Designing a minibinder against a Clostridium thioesterase domain

The site on this target, a thioesterase domain-containing protein from an unclassified Clostridium, mixes nonpolar side chains with charged ones, most of them basic. A binder has to cover the greasy surface without cutting the nearby charges off from water or from a polar partner. All structures and binding effects here come from computation, and none is an experimental finding.

Target sequence: MEFERGINYYELDGMNVVHHSNYIRYMEEARIYLLDKMGLPYKKIEDNGIMIPVLEVNYKYKYPAKFGDIIVVKVDISEFDGIKLGMKYEIRNKETGKVLGIGETKHCFTNSNMRPISLKKVNKEFYDIFEKYAK

Starting binder sequence: GTYESSKTLSDGSVVTGYYFVEENYLVVWDESKEGIRQYVFKFNPETGILRYDGKPISKELADAAYELFIENMKKAGLDPDKLKKLEVPQN

Computed backbone of the complex, before any changes:
Amino acid sequence: MEFERGINYYELDGMNVVHHSNYIRYMEEARIYLLDKMGLPYKKIEDNGIMIPVLEVNYKYKYPAKFGDIIVVKVDISEFDGIKLGMKYEIRNKETGKVLGIGETKHCFTNSNMRPISLKKVNKEFYDIFEKYAK
Amino acid sequence: GTYESSKTLSDGSVVTGYYFVEENYLVVWDESKEGIRQYVFKFNPETGILRYDGKPISKELADAAYELFIENMKKAGLDPDKLKKLEVPQN
């Protein structure tokens, strides 16, 4: 699944490239986009008493983005078993095709009290949708 | 069923082990001052091996996971002698 966005001026650091922290936000935006396209926006999941906290973020910086660039974030589910959820990301410059970085995030499923759950046991419908998109 | 038990580590942090019997997972949930961490162990009931393939963990955490799993097996009415070994990557 691919997500596009332009670079905003306020996202730059003092060297006039995207501040390193913003790539984590771009991964989050892509993850939100993917969940929306799956028919499982965060609001729907949370309204059903399920949370998907981020447990780990890894990102490898390969080339900086600048103001005026359009980036494409390719986001895919890399791991899913109803206990663990992993996602992988590739960020590239749309115009040049240059890879700007590679990332991954690791998540779990919890109830509204931040206690681990089995998604399959709690909501089979949501489990089946995640499983479909993890293939 | 899901069964849980808790243990306090030497640094004062509390870890809770959640045993998801049907899925054969033990999830060790660490709510320490360093943040929330999850360690997932897969149990093979045929071999009796509880396996962890994640990021490096301390001996203390591994020992705690072993004890939490035994406690949870007892709570589930399962024979704790079915746990034969805990496997953790060497790093």

The 91-residue binder meets the site mainly through its β-strands and a loop between them. Mutations are always in the binder. Each design is built on and compared with the reference, the best design so far, which at first is the starting binder.

Design 1. V27A shortens a third-strand valine that rests against target P116. The mutation is predicted to weaken binding. Alanine only grazes target I83, while binder E31 loses its salt bridge to target R115 and binder Q38 leaves target C108. A lone methyl group is probably too small to fill the space beside the proline.

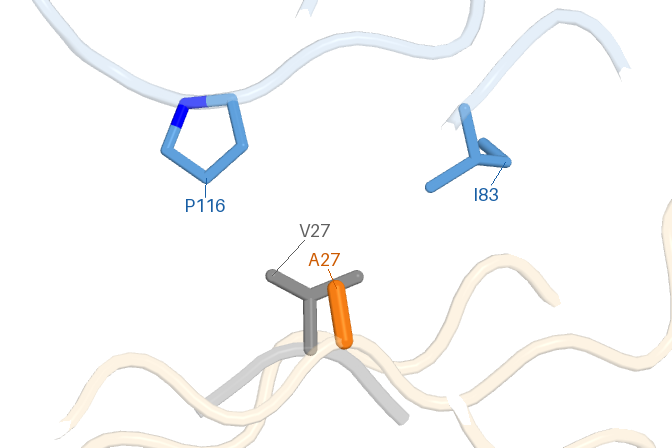
V27A near target I83 and P116, with the old side chain in gray, the new one in orange and target residues in blue. Only one of the repeated predictions is pictured each time, with dashes for its possible hydrogen bonds; some don't hold up in repeat predictions, and the text doesn't count them.

Design 2. Y25N replaces a third-strand tyrosine that hydrogen-bonds to target D81 and touches I83, and Q38L replaces a fourth-strand glutamine lying against target L55 and C108. Computed binding is about the same, so the reference stays. N25 keeps only the I83 contact, while L38 meets target K84, C108 and P116. A loss at one position may offset a gain at the other.

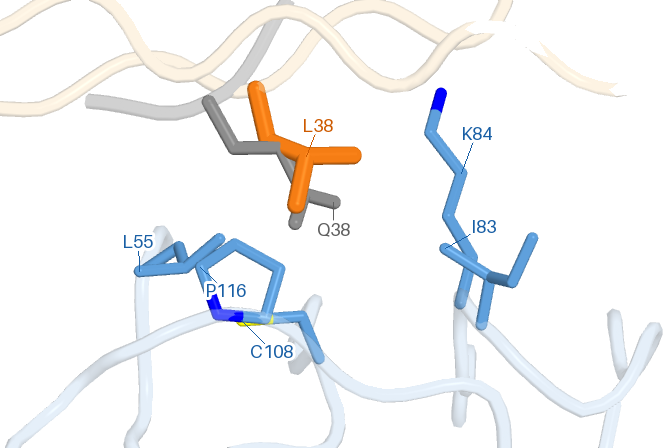
Q38L among target L55, I83, K84, C108 and P116.

Design 3. F20Y adds a hydroxyl to the second-strand ring that covers target I83, P116, I117 and S118, and V27A again trims the valine at target P116. Predicted binding is far weaker. The binder has no reliable placement, so new contacts cannot be read. V27A is unfavorable alone, and the hydroxyl may add a polar burden on a largely nonpolar patch.

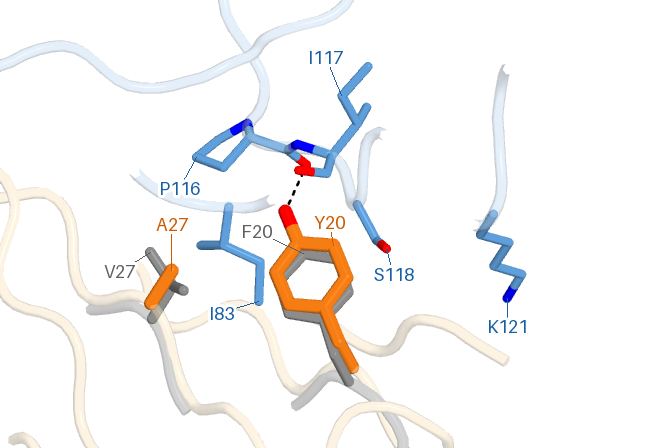
F20Y and V27A with target I83, P116, I117 and S118.

Design 4. Y18E, Y25R and I36R put charges on three strands. Y18 hydrogen-bonds to target R115 and touches P116, Y25 engages target D81 and I83, and I36 brushes target L55 and M114. The modelled interaction gets much weaker, and the arrangement of the complex is uncertain. Charges may be poor substitutes for these partly or wholly nonpolar side chains, though no single mutation can be blamed.

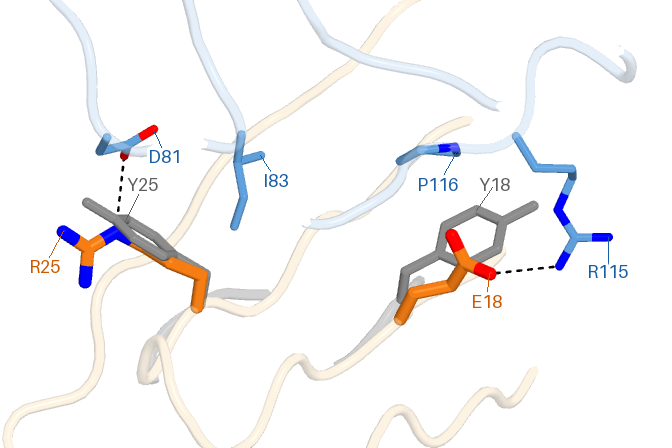
Y25R and Y18E with target D81, I83, R115 and P116.

Design 5. F20S removes the ring from target I83, P116, I117 and S118. Computed binding goes down. The model finds no dependable binding position, plausibly because a small polar serine leaves this patch uncovered.

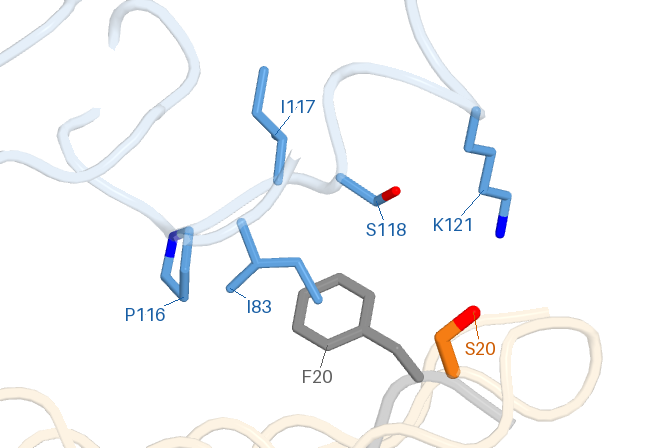
F20S beside target I83, P116, I117 and S118.

Design 6. F20L puts an aliphatic side chain in place of the same ring over target I83 and P116 to S118. Predicted binding is essentially unchanged, and the mutation is not kept. Leucine reaches those residues only lightly. Binder E23 and Y25 lose their hydrogen bonds to target S118 and D81, while binder W29 gains contact with target M114. Set beside serine, this suggests that nonpolar bulk matters more here than aromaticity.

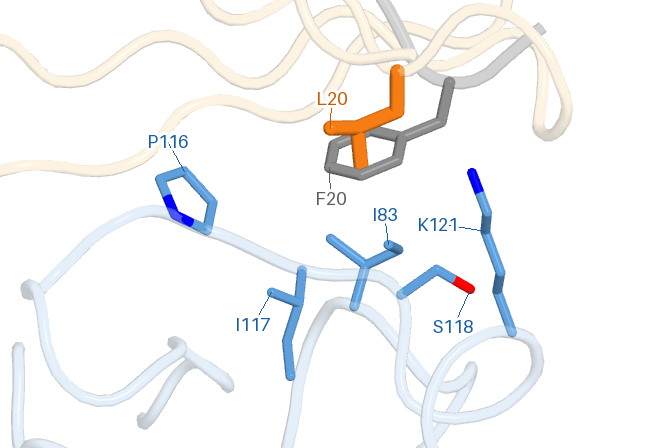
F20L beside target I83, P116, I117 and S118.

Design 7. E22R reverses the charge of a loop glutamate that forms a salt bridge with target K121. The modelled interaction holds about level, leaving the reference in place. R22 finds no lasting partner, and binder W29 gains contacts with target M114 and R115. The bridge appears dispensable in this setting, perhaps because water competes for both charges.

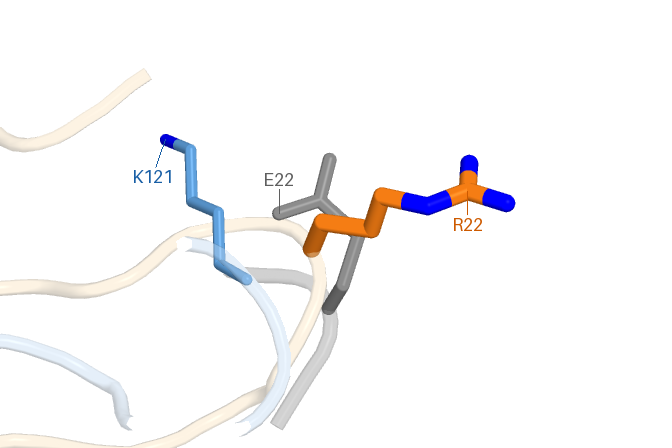
E22R and target K121.

Design 8. E23M replaces the loop glutamate that hydrogen-bonds to target S118, and Y25F removes the hydroxyl from the tyrosine bonded to target D81. Together they are predicted to weaken binding greatly. No trustworthy complex emerges. Giving up both polar contacts at once may be the cause, but their shares cannot be separated.

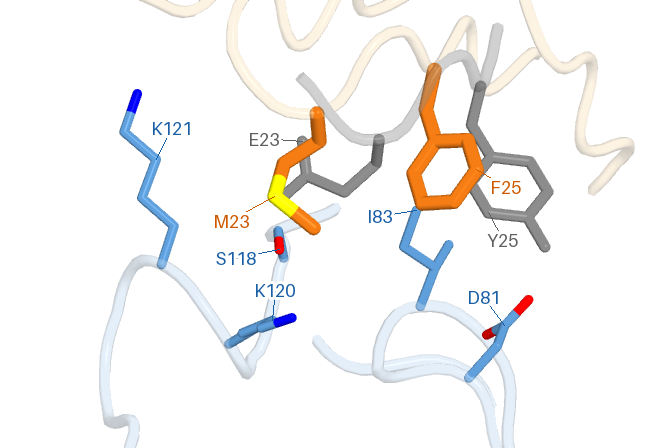
E23M and Y25F with target D81, I83, S118 and K121.

Design 9. F20S and Y25F are combined with W29Y. F20 covers the patch around target P116 and Y25 bonds to target D81, while third-strand W29 lies against target C108, T110 and P116 and hydrogen-bonds to the M114 backbone. Computed binding goes down sharply, with the binder's position left unresolved. F20S already costs binding alone, so this says little about tyrosine at 29.

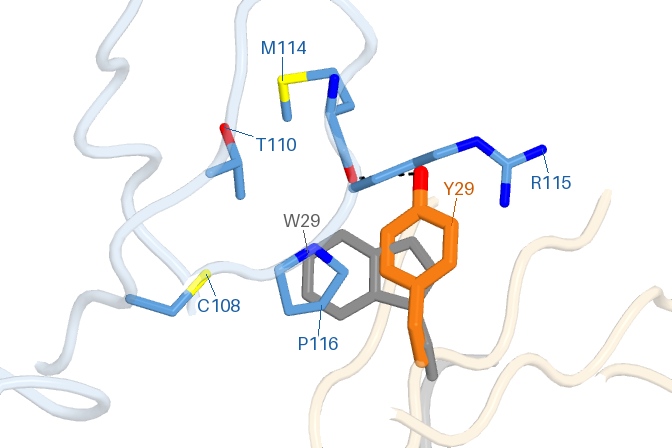
W29Y with target C108, T110, M114, R115 and P116.

Design 10. V27W greatly enlarges the valine against target P116. Predicted binding is weaker, and the model cannot place the binder with confidence. Since alanine also does worse, this space probably suits a medium-sized side chain, with an indole too large to fit.

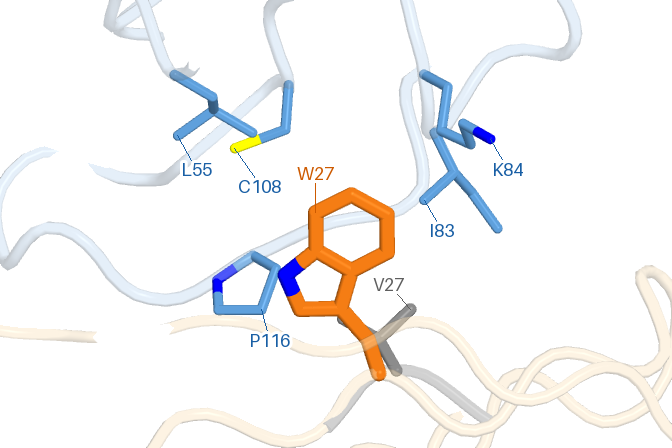
V27W among target L55, I83, K84, C108 and P116.

Design 11. Y18F removes the hydroxyl from the second-strand tyrosine that bonds to target R115 and touches P116, and E22D shortens the acid paired with target K121. The pair is predicted to strengthen binding, and this design becomes the reference. F18 lies against both R115 and P116, D22 keeps the salt bridge, and binder E23 now touches K121 too. The ring seems sufficient at 18, and the shorter acid may seat the loop better, but neither change is tested alone.

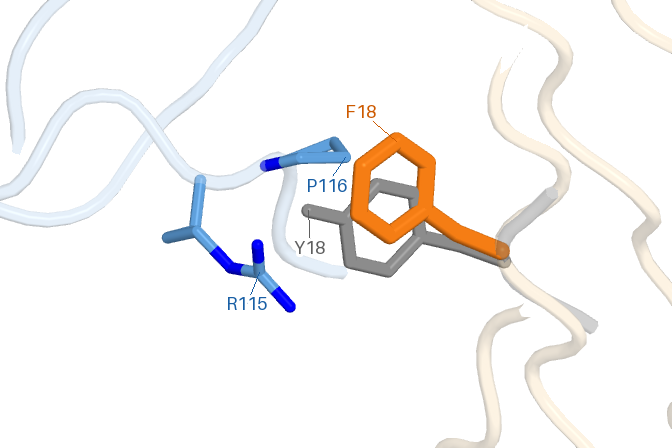
Y18F with target R115 and P116.

Design 12. Y25H puts a smaller ring in place of the tyrosine that hydrogen-bonds to target D81 and touches I83. The modelled interaction gets far weaker. Histidine keeps I83 but loses the bond to D81, and binder E23 loses contact with target K121. It may be too short to reach D81 in this arrangement. Design 2 tolerates losing that bond, however, so the contacts do not fully explain the drop.

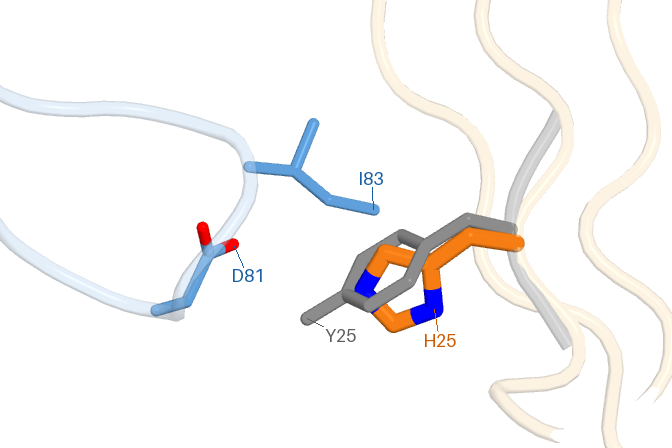
Y25H with target D81 and I83.

Design 13. Y25H returns with E23D and W29R. In the reference, E23 bonds to target S118 and touches K121, Y25 engages target D81 and I83, and W29 spreads over target T110, M114, R115 and P116. Computed binding goes up, and all three mutations are carried forward. The binder shifts on the target, and H25 now hydrogen-bonds to D81 while touching I83. D23 keeps the S118 bond and reaches I83, and R29 bonds to the M114 backbone. The shift probably brings histidine within range of D81, so its value seems to depend on the accompanying changes.

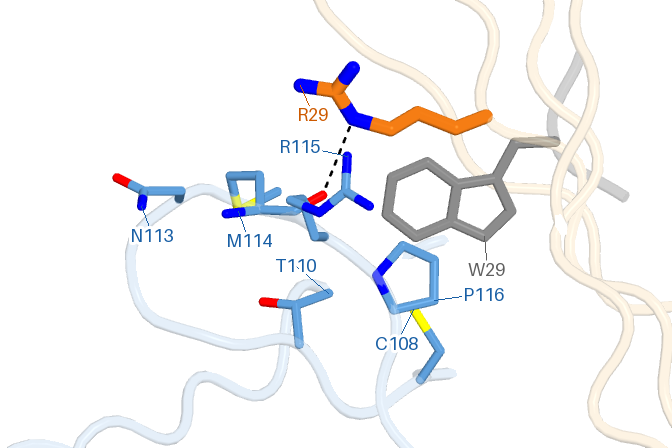
W29R with target C108, T110, M114, R115 and P116.

Design 14. G1W and E4W place two indoles near the binder's N-terminus, where G1 skims target K121 and first-strand E4 forms a salt bridge with target R115. Predicted binding is much weaker. No convincing docked structure results. Losing the charge pair or crowding this edge could each be responsible.

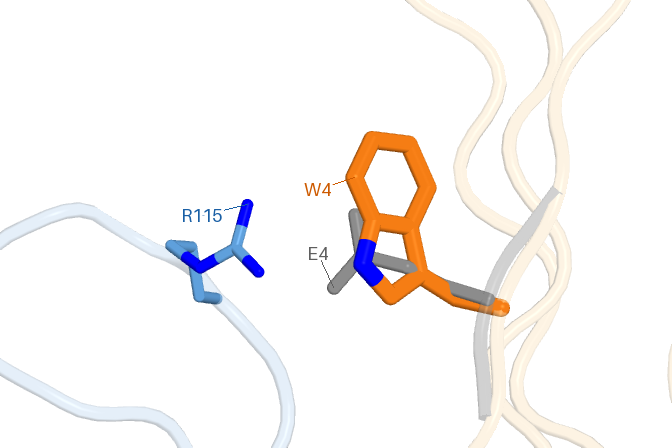
E4W near target R115, with the variant laid onto the reference's pose.

Design 15. G1D, F18Y and D22P change the glycine that skims target K121, the ring against target R115 and P116, and the aspartate paired with K121. The modelled interaction gets substantially weaker. D1 still only brushes K121, and Y18 regains its hydrogen bond to R115. P22 makes no stable contact, and binder D23 loses its bond to target S118. As design 7 tolerates losing the salt bridge, proline's constraint on the loop is a likelier cause than the missing charge, though it is not isolated.

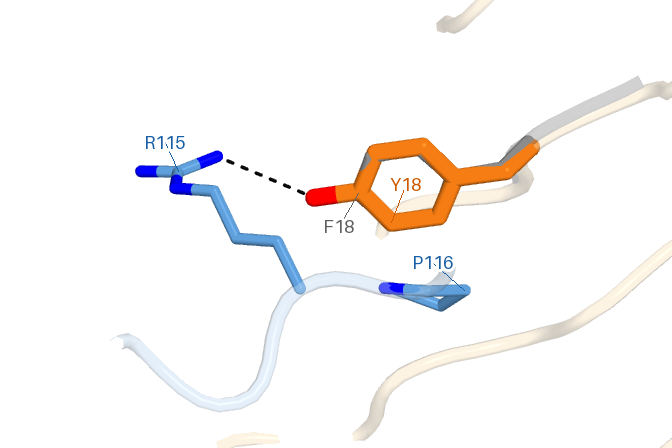
F18Y with target R115 and P116.

Design 16. Q38F replaces the glutamine that touches target L55 and C108 and now also hydrogen-bonds to the M114 backbone. Predicted binding is stronger, making this the new reference. The ring contacts target P53, L55, C108, T110, M114 and P116. Covering this mostly nonpolar patch apparently outweighs the lost hydrogen bond. Leucine in design 2 covers less of it, although that design differs elsewhere too.

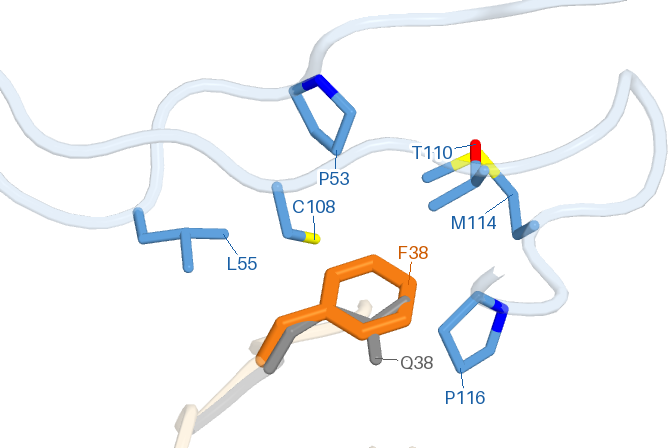
Q38F among target P53, L55, C108, T110, M114 and P116.

Design 17. F20L is combined with I36L and D53S. F20 covers target I83 and P116 to S118, and I36 touches target M114. Binder D53, in a loop, forms salt bridges with target K84 and K106 and a backbone hydrogen bond to K106. Computed binding goes down, so the reference stands. L20 keeps only I117 and S118, L36 still meets M114, and S53 just grazes K106. Since F20L is about neutral in design 6, the lost salt bridges are a plausible cause, though leucine may cost more in this background.

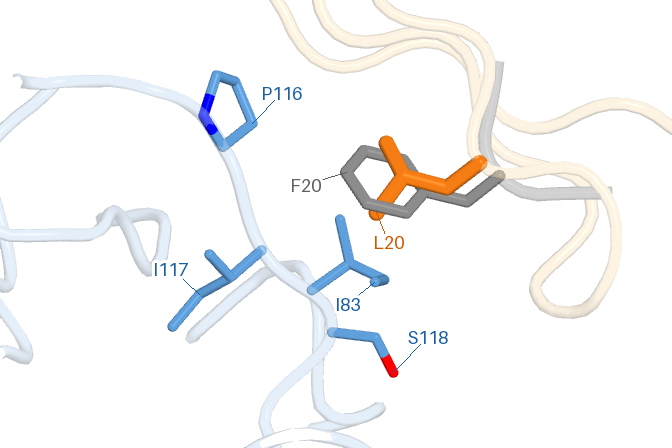
F20L with target I83, P116, I117 and S118.

The best design overall is design 16, which carries Y18F, E22D, E23D, Y25H, W29R and Q38F. Its predicted binding is far stronger than the starting binder's, and its interface is modelled with confidence.

Final binder sequence: GTYESSKTLSDGSVVTGFYFVDDNHLVVRDESKEGIRFYVFKFNPETGILRYDGKPISKELADAAYELFIENMKKAGLDPDKLKKLEVPQN

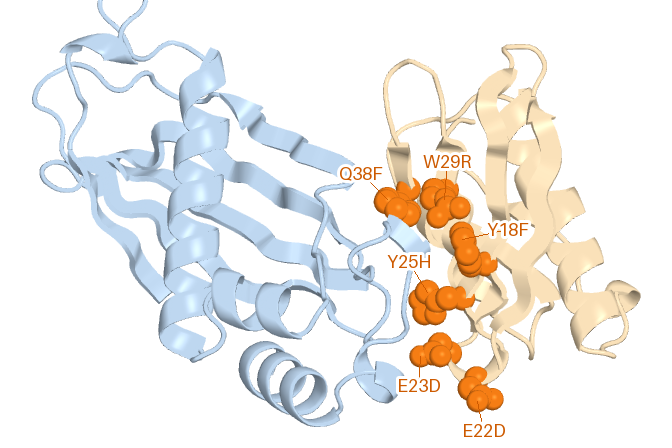
The final complex, with the target in pale blue, the binder in pale orange and side chains that differ from the start as orange spheres.

The predictions favor a nonpolar center built around target P116. On the binder, that means phenylalanine at 38 for the patch around target L55 and C108, a bulky hydrophobe at 20 over target I83 and I117, and a valine-sized residue at 27. The ring at 18 closes against P116 and appears not to need a hydroxyl.

Around this center, the favored design places acids at binder positions 4, 22, 23 and 53, facing target R115, K121, K84 and K106, with D23 also bonding to target S118. It has hydrogen-bonding side chains at 25 for target D81 and at 29 for the target's M114 backbone, though histidine at 25 is favored only together with D23 and R29. The predictions argue against a small polar residue at 20 and a much smaller or larger one at 27. Less certainly, since these changes come in combinations, they also disfavor proline at 22, tryptophans at the N-terminus and removing the acid at 53.